# Mutations in a minibinder against an NADH:ubiquinone oxidoreductase intermediate-associated protein 30 domain

The target is an NADH:ubiquinone oxidoreductase intermediate-associated protein 30 domain-containing protein from Chloroflexota.

Target sequence: MNYLILNDLSQPEAPAQWRGFSDQVMGGLSQELVTLETIVGVRALRLRGAVRLDHGGGFVQIALPLAHTDQPLDGSSYSGIRLLVWGNGEQYRLHLRTSACYRPQQFYWTPFVAPAAWQQVDLPFSAFQPKGFDQPLNSYQLTRIGIVAYGRPFEADVAVAQVGLYLG

Starting minibinder sequence: SKAFNELASAMVYVVSALRELTKTSPKELQKEYQSYAKEFIELRAKPDPERNYPEYQKLLAKLNNLFEKVMADRKARQ

Predicted starting complex, target first:
């Protein structure tokens, strides 16, 4: 099976490539806490936080840039995104951005559940829906992946150990 | 409502992007960002967001316009 690893939290440099943020940057009340932990023997980046809808907010996230030196990642030889995740059983979103996403509010997304056990989650490119525009997803031009707790009040607790492209 | 939630979400993404992009922009664009970010915080503190939907729409338009100015400035400096 053909699998390209994009980020592996067992590697010392991998955590520094991720960025955490929430609506708190703009005065929202959602809080994010991003920590590097070992969970059931697996080194992972853990996103926790209370998602709050107060003041028009409603998300916490961690994001992994994929474009380097203005060169987007060509994922067109693959079927989709593979995650190795653990969580609290809640539903989360995977966000993808491409070079077509010139405005910050434009992205592609699909839901997934993070069970209370380490699980491989395969998210085919065909499952992603556009937000903020109507352009189809072009996996040739990937620029960012986001793991997002979104849109309702709940306690986010999700960890990622590995992100990659799978062919299935 | 769904429309309001989508508007609010879009605004958070635009303001977050502008915070980072304006760090390397001319001072006037930084000041414009700070003014709109303050306006956003004040608007969000009001208790009835659906009542203020037109103000959110106007502010998003200002943020989108600032984004275009920032991107044009960055292109001119290449």
């Amino acid at each position: 099976m053909n699998y390209l690893i994009l980020n592996d939290l067992s590697q010392p440099e991998a955590p520094a490539q991720w960025r955490g943020f929430s609506d708190q940057v703009m005065g929202g009340l959602s809080q994010e806490l991003v920590t590097l932990e070992t969970i059931v023997g697996v080194r992972a980046l853990r996103l926790r936080g209370a998602v709050r809808l107060d003041h028009g907010g409603g998300f916490v996230q961690i994001a992994l840039p994929l474009a380097h030196t203005d060169q987007p990642l060509d994922g067109s030889s693959y079927s989709g995104i593979r995650l190795l995740v653990w969580g609290n059983g809640e539903q989360y979103r995977l966000h993808l951005r491409t070079s077509a996403c010139y405005r910050p509010q434009q992205f592609y997304w699909t839901p997934f559940v993070a069970p209370a056990a380490w699980q491989q989650v395969d998210l085919p490119f065909s499952a992603f829906q556009p937000k903020g525009f109507d352009q189809p997803l072009n996996s040739y031009q990937l620029t960012r992946i986001g793991i997002v707790a979104y849109g309702r009040p709940f306690e986010a607790d999700v960890a990622v150990a590995q992100v990659g492209l799978y062919l299935g | 409502s769904k429309a309001f939630n989508e508007l609010a979400s879009a605004m958070v993404y635009v303001v977050s992007a502008l915070r980072e992009l304006t760090k390397t922009s001319p001072k006037e664009l930084q000041k414009e960002y700070q003014s709109y970010a303050k306006e956003f915080i004040e608007l969000r503190a009001k208790p009835d967001p659906e009542r203020n939907y037109p103000e959110y729409q106007k502010l998003l338009a200002k943020l989108n316009n600032l984004f275009e100015k920032v991107m044009a400035d960055r292109k001119a400096r290449q």

All structures and changes in binding described here are computed predictions, not measurements.

## Helices 1 and 3 and the target's Tyr102–Gln105 loop

In trial 1, the Y13Q/R19K variant's predicted affinity for the target decreases. In the starting design, Tyr13 on binder helix 1 hydrogen-bonds to target Gln61 and rests against Pro104, Gln105 and Phe107, while binder Arg19 lies against target Val25. The variant cannot be placed reliably on the target, so its contacts are unknown. Glutamine can form hydrogen bonds but has no ring to cover these residues, a plausible cost that cannot be separated from the effect of R19K. The starting sequence remains the working design.

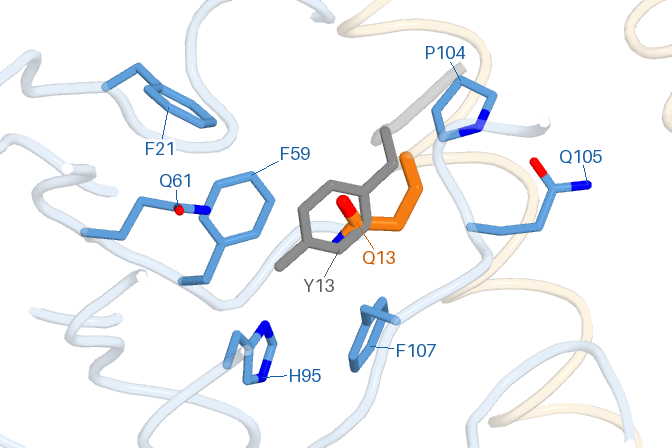
Y13Q near target Phe21, Gln61, Pro104, Gln105 and Phe107, with the old side chain in gray, the new one in orange and target residues in blue. The close-ups each come from a single predicted structure, whose polar contacts are dashed; the text follows the consensus of the predictions, so the two can differ.

In trial 2, the R19M/N64H variant shows poorer predicted binding. It removes the charge from the binder residue beside target Val25 and replaces Asn64 on binder helix 3, which hydrogen-bonds to target Gln105. The new binding geometry is uncertain. A histidine ring may fit less well than the small amide, but either mutation could be responsible.

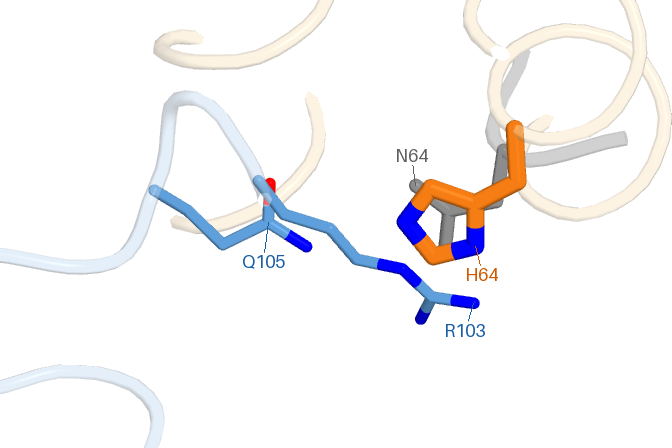
N64H with target Arg103 and Gln105.

In trial 3, modelled binding after E68W moves downward relative to the working design. Glu68 on binder helix 3 forms a salt bridge with target Arg103. Although the variant's placement is unresolved, a neutral indole cannot supply that charge pairing, which suggests that this position benefits from an acidic side chain.

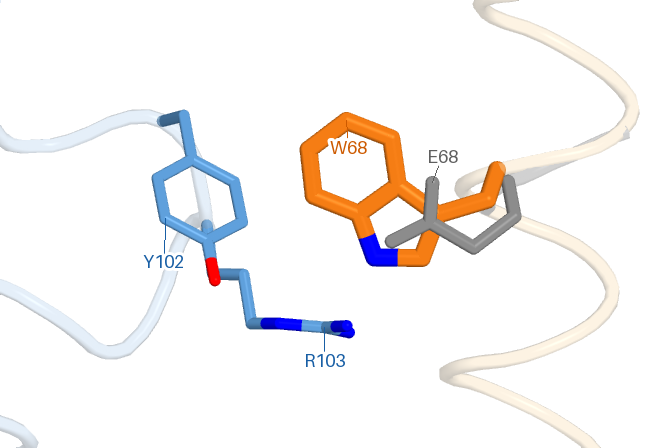
E68W, with the variant laid onto the earlier design's pose, beside target Tyr102 and Arg103.

## Helix 2 and the surface around target Met26

In trial 4, the F40L variant's computed affinity decreases. Phe40 on binder helix 2 lies against target Met26, and the model gives no dependable arrangement for the leucine variant. Aromatic rings often pair favorably with methionine, and the smaller leucine may fail to reproduce this contact despite being hydrophobic.

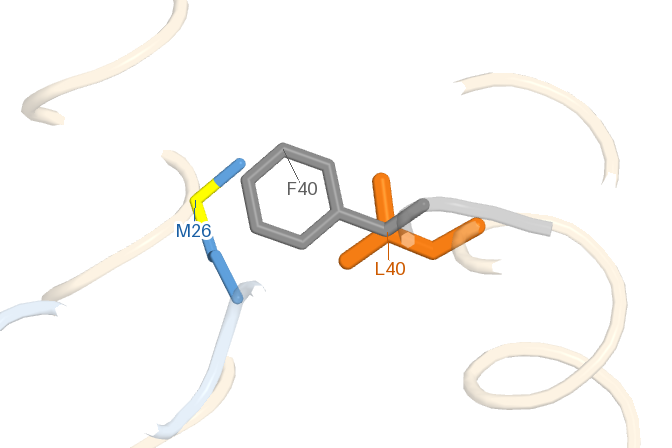
F40L with target Met26.

In trial 5, the R44S variant shows poorer binding in the model. Arg44 on binder helix 2 hydrogen-bonds to the backbone of target Met26 and His55 and also leans on His55. The serine's contacts cannot be assigned, but it is probably too short to bridge these two target loops as arginine does.

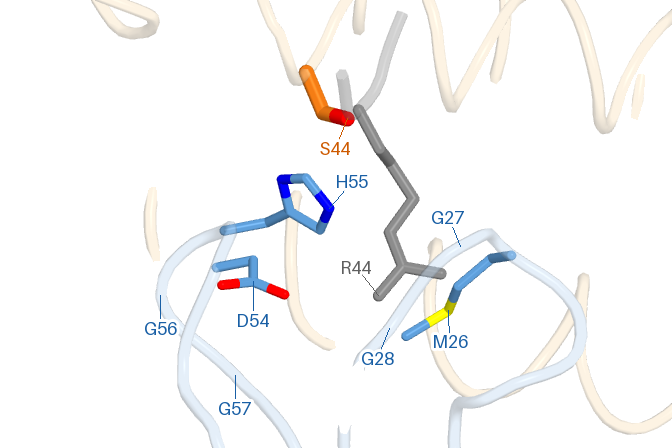
R44S with target Met26, Gly27, Gly28 and Asp54 through Gly57.

In trial 6, predicted binding after A17L/I41K moves neither up nor down appreciably. Binder Ala17, on helix 1, touches target Pro104, and binder Ile41, on helix 2, touches target Met26. Without a reliable structure of the variant complex, the contacts do not explain why the added bulk and charge make so little difference. The mutations could each be neutral or could offset one another, and neither is carried forward.

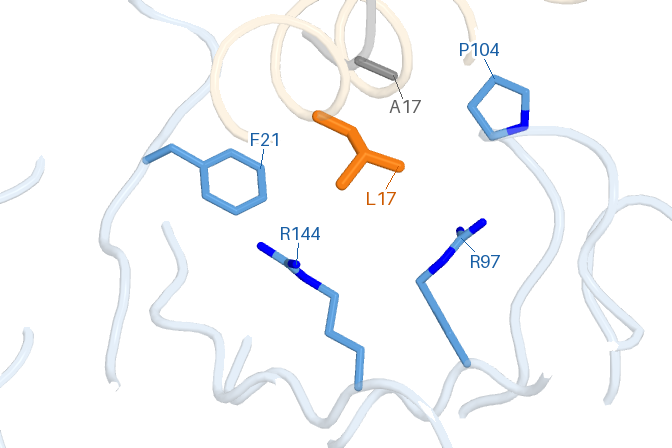
A17L with target Phe21, Arg97, Pro104 and Arg144.

## Polar contacts at target Gln105, Arg103 and Asp23

In trial 7, the N64Q variant's predicted affinity decreases. Glutamine preserves the amide with which binder Asn64 hydrogen-bonds to target Gln105, but carries it one methylene farther from the helix. Where it settles is uncertain. A loss from so conservative a mutation suggests that side-chain length matters here.

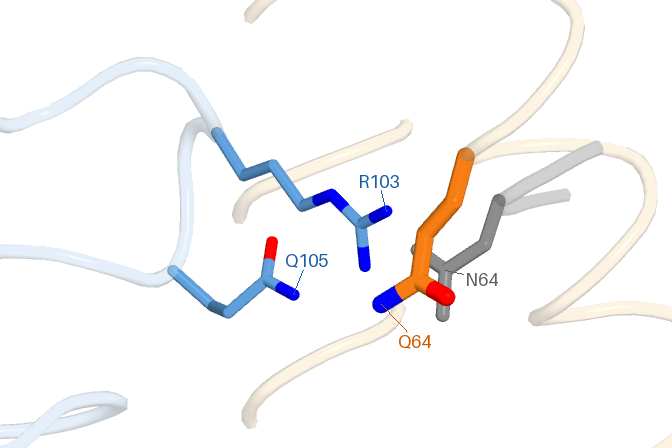
N64Q with target Arg103 and Gln105.

In trial 8, the L60Y variant shows far better predicted binding. Leu60 on binder helix 3 has no persistent contact with the target, whereas Tyr60 both lies against target Gln105 and hydrogen-bonds to it. A longer side chain with a polar tip seems well suited to reaching this amide.

Contacts also appear along helix 1: binder Phe4 meets target Gly56, binder Asn5 hydrogen-bonds to the backbone of target Gly57, and binder Tyr13 meets target Phe21. The new anchor may therefore help seat the whole binder. L60Y enters the working design.

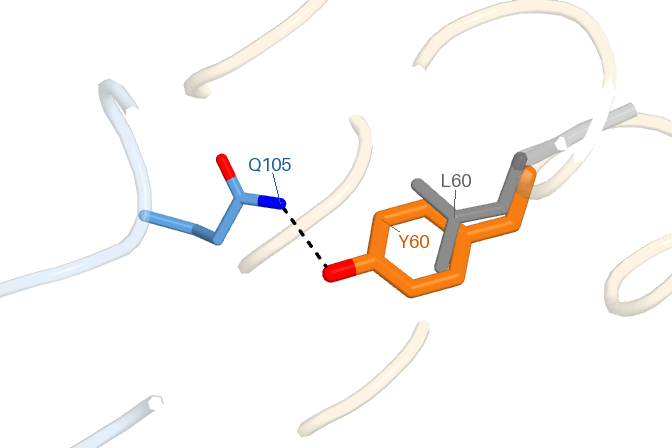
L60Y with target Gln105.

In trial 9, computed binding after S16M/R44W moves sharply downward. Binder position 16, on helix 1, touches target Phe21 as either serine or methionine. In the working design, binder Arg44 now forms a salt bridge with target Asp23 and hydrogen-bonds to the backbone of Met26, His55 and Gly56. Trp44 rests against target His55 and Gly56 but makes none of these polar interactions, and the helix 1 contacts gained with L60Y disappear. Loss of the arginine is the likelier cause and agrees with R44S, although S16M may contribute.

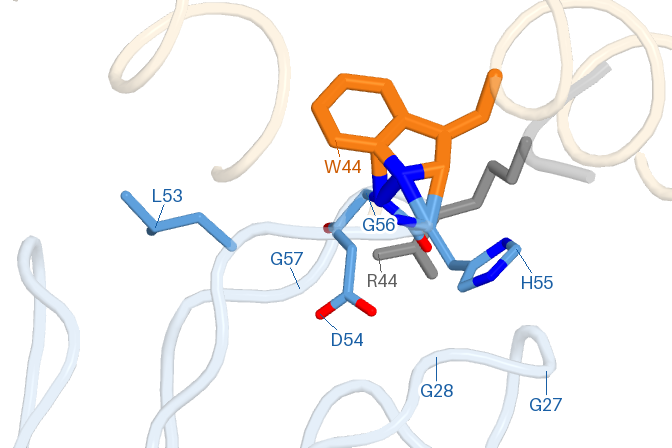
R44W with target Gly27, Gly28 and Leu53 through Gly57.

In trial 10, the E68D variant's modelled affinity increases. Binder Asp68 retains the salt bridge to target Arg103 and the hydrogen bond to Tyr102, while giving up the glutamate's packing against Tyr102. Nearby, binder Asn64 exchanges its hydrogen bond to target Arg103 for one involving the backbone, and binder Arg44 gains a hydrogen bond to the backbone of target Asp23. Together with E68W, this suggests that the negative charge is useful and that a shorter, less flexible side chain presents it better. E68D joins L60Y in the working design.

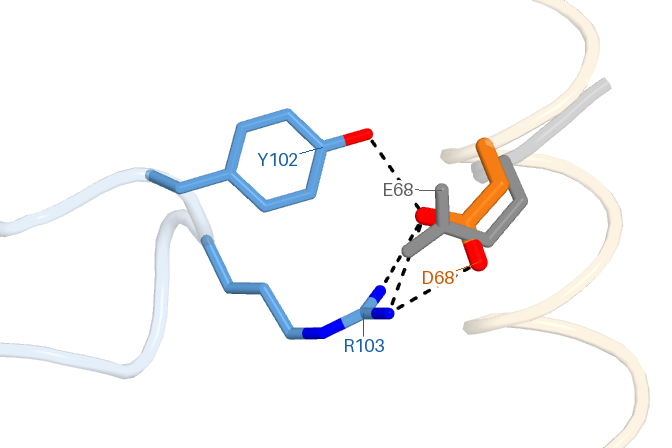
E68D with target Tyr102 and Arg103.

## Along helix 3

In trial 11, the N64Y/F67E variant shows far poorer predicted binding. Binder Asn64 makes hydrogen bonds with target Arg103 and Gln105, and binder Phe67 covers target Tyr102, Arg103 and Pro104. No trustworthy placement emerges for the variant. Tyrosine may crowd the loop, while glutamate replaces a broad nonpolar surface with a charge, but the two effects cannot be separated.

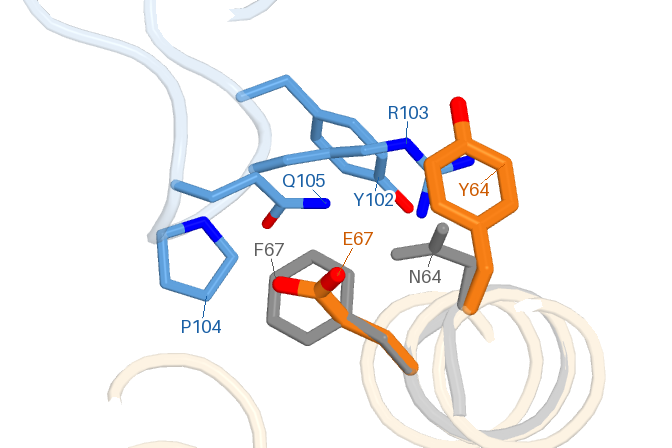
N64Y/F67E, with the variant laid onto the earlier design's pose, beside target Tyr102, Arg103, Pro104 and Gln105.

In trial 12, modelled binding after R51K stays about level with the working design. Position 51 lies near the start of binder helix 3, and neither arginine nor lysine engages the target consistently. A swap that preserves charge outside the interface would be expected to matter little. The working design keeps Arg51.

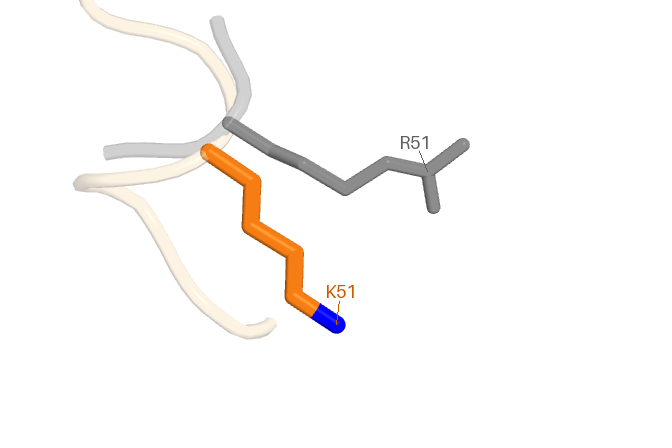
R51K, with no target residue close enough to be drawn.

In trial 13, the A10H/N64E variant's predicted affinity decreases greatly. His10 on binder helix 1 touches target Gln105, as the alanine does. Binder Glu64 keeps a hydrogen bond to target Gln105 and still lies against Arg103, where a salt bridge replaces the backbone hydrogen bond.

Elsewhere, binder Ser9 loses contact with target Phe59, binder Tyr13 loses target Phe21, and binder Arg44 loses its bond to the backbone of target Asp23. One or both larger side chains may shift the binder, at a cost that the new salt bridge does not repay.

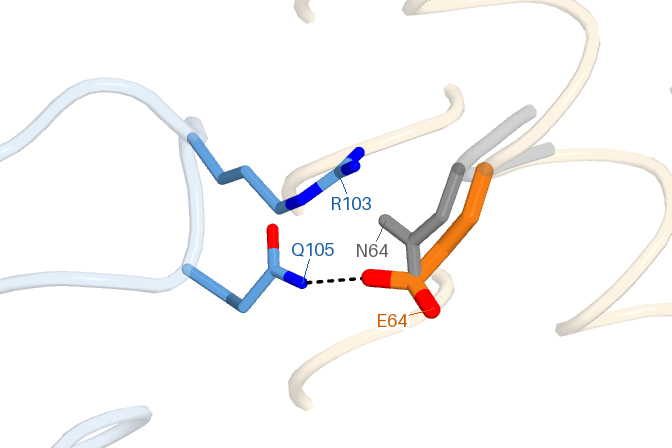
N64E with target Arg103 and Gln105.

## Packing around target Phe59 and the flanking loops

In trial 14, the V12I variant shows essentially unchanged binding in the model. Val12 on binder helix 1 sits against target Asp23 and Phe59. Isoleucine keeps both contacts and also reaches target Met26, but binder Arg44 loses its hydrogen bond to the backbone of target Asp23. The gain and loss may balance, and the working design keeps Val12.

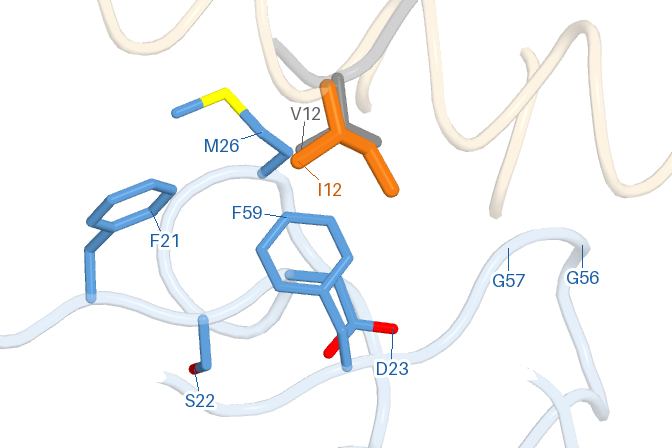
V12I with target Phe21, Asp23, Met26 and Phe59.

In trial 15, predicted binding after A8V/S9I moves upward. Both positions lie on binder helix 1. Ala8 touches target Gly56, and valine extends this contact to Gly57. Binder Ser9 touches target Phe59 and Tyr150, and isoleucine keeps both while also reaching Gly57. Binder Pro49 additionally comes against target His55.

Glycines leave the target backbone accessible, and branched nonpolar side chains plausibly cover it and the neighboring aromatic rings more fully. Neither mutation is tested alone, so the credit belongs to the pair, and both enter the working design.

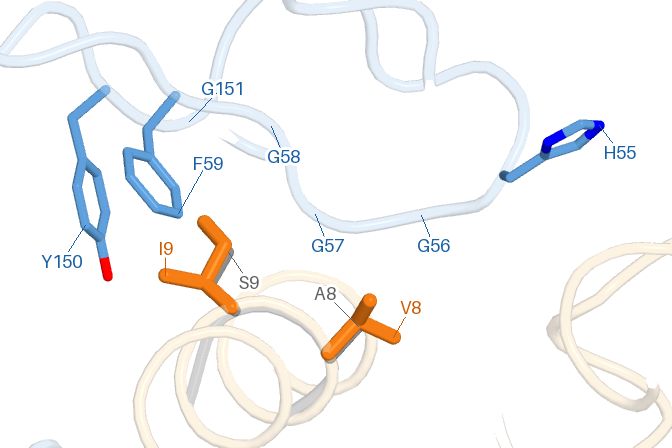
A8V/S9I with target His55 through Phe59, Tyr150 and Gly151.

In trial 16, the N64W variant's computed affinity decreases steeply. Binder Trp64 spreads over target Arg103, Pro104 and Gln105 but lacks the asparagine's hydrogen bonds to Arg103 and Gln105. Binder Tyr60 also loses its packing against target Gln105, and binder Asp68 loses its hydrogen bond to target Tyr102. The indole appears to disturb the fit on both sides of it. Every replacement tried for Asn64 is larger and occurs in a poorer variant, consistent with a tight site, although only N64Q and N64W isolate the position.

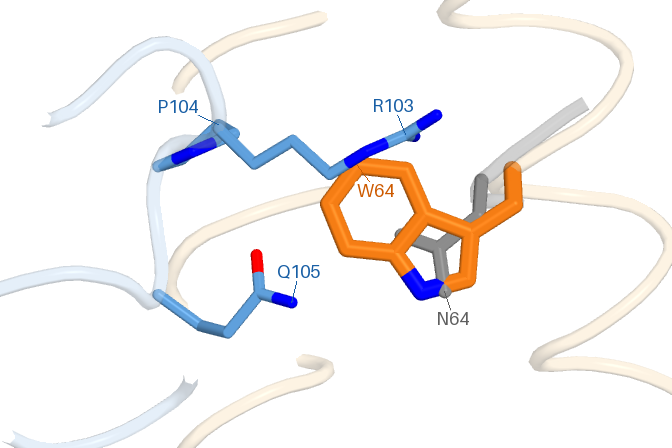
N64W with target Arg103, Pro104 and Gln105.

## The interface as a whole

The best design carries A8V/S9I/L60Y/E68D. It is predicted to bind far better than the starting design, and its interface is modelled with confidence.

Final sequence: SKAFNELVIAMVYVVSALRELTKTSPKELQKEYQSYAKEFIELRAKPDPERNYPEYQKLYAKLNNLFDKVMADRKARQ

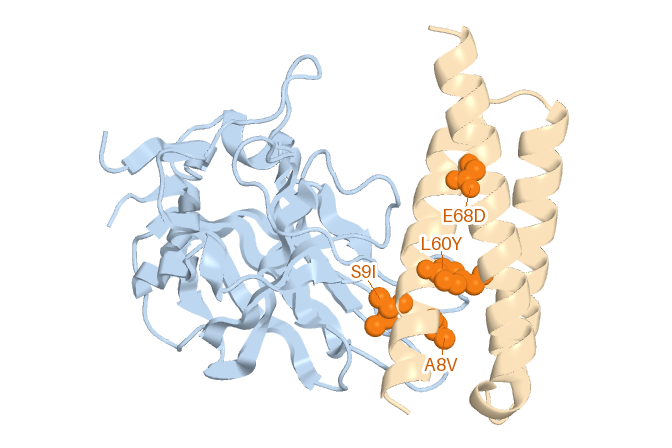
The final complex, with the target in pale blue, the binder in pale orange and the A8V/S9I/L60Y/E68D side chains as orange spheres.

Against the target's Tyr102–Gln105 loop, the predictions favor polar groups of closely matched reach on binder helix 3. These are a tyrosine at 60 for target Gln105, which gives the largest predicted gain, a compact asparagine at 64, and a short acid at 68 for target Arg103 and Tyr102. Binder Phe67 supplies an aromatic face over the same loop.

On helix 1, the favored design pairs branched hydrophobic residues at 8 and 9 against target Gly56, Gly57, Phe59 and Tyr150, and valine and isoleucine serve about equally at binder position 12. It retains Tyr13, which lies among the target's aromatic rings and hydrogen-bonds to Gln61, and the untested salt bridge from binder Glu6 to target Lys131. On helix 2, the predictions favor arginine at 44, long and positively charged, to link target Asp23 with the backbone of His55 and Gly56.

The predictions argue against enlarging binder Asn64, replacing Arg44, exchanging the acid at 68 for a bulky neutral residue, or reducing Phe40 to leucine. Removing the ring at binder position 13 or 67 also looks unfavorable, though that evidence comes only from paired mutations. In these models, added contacts help most when the existing hydrogen bonds and packing stay in place.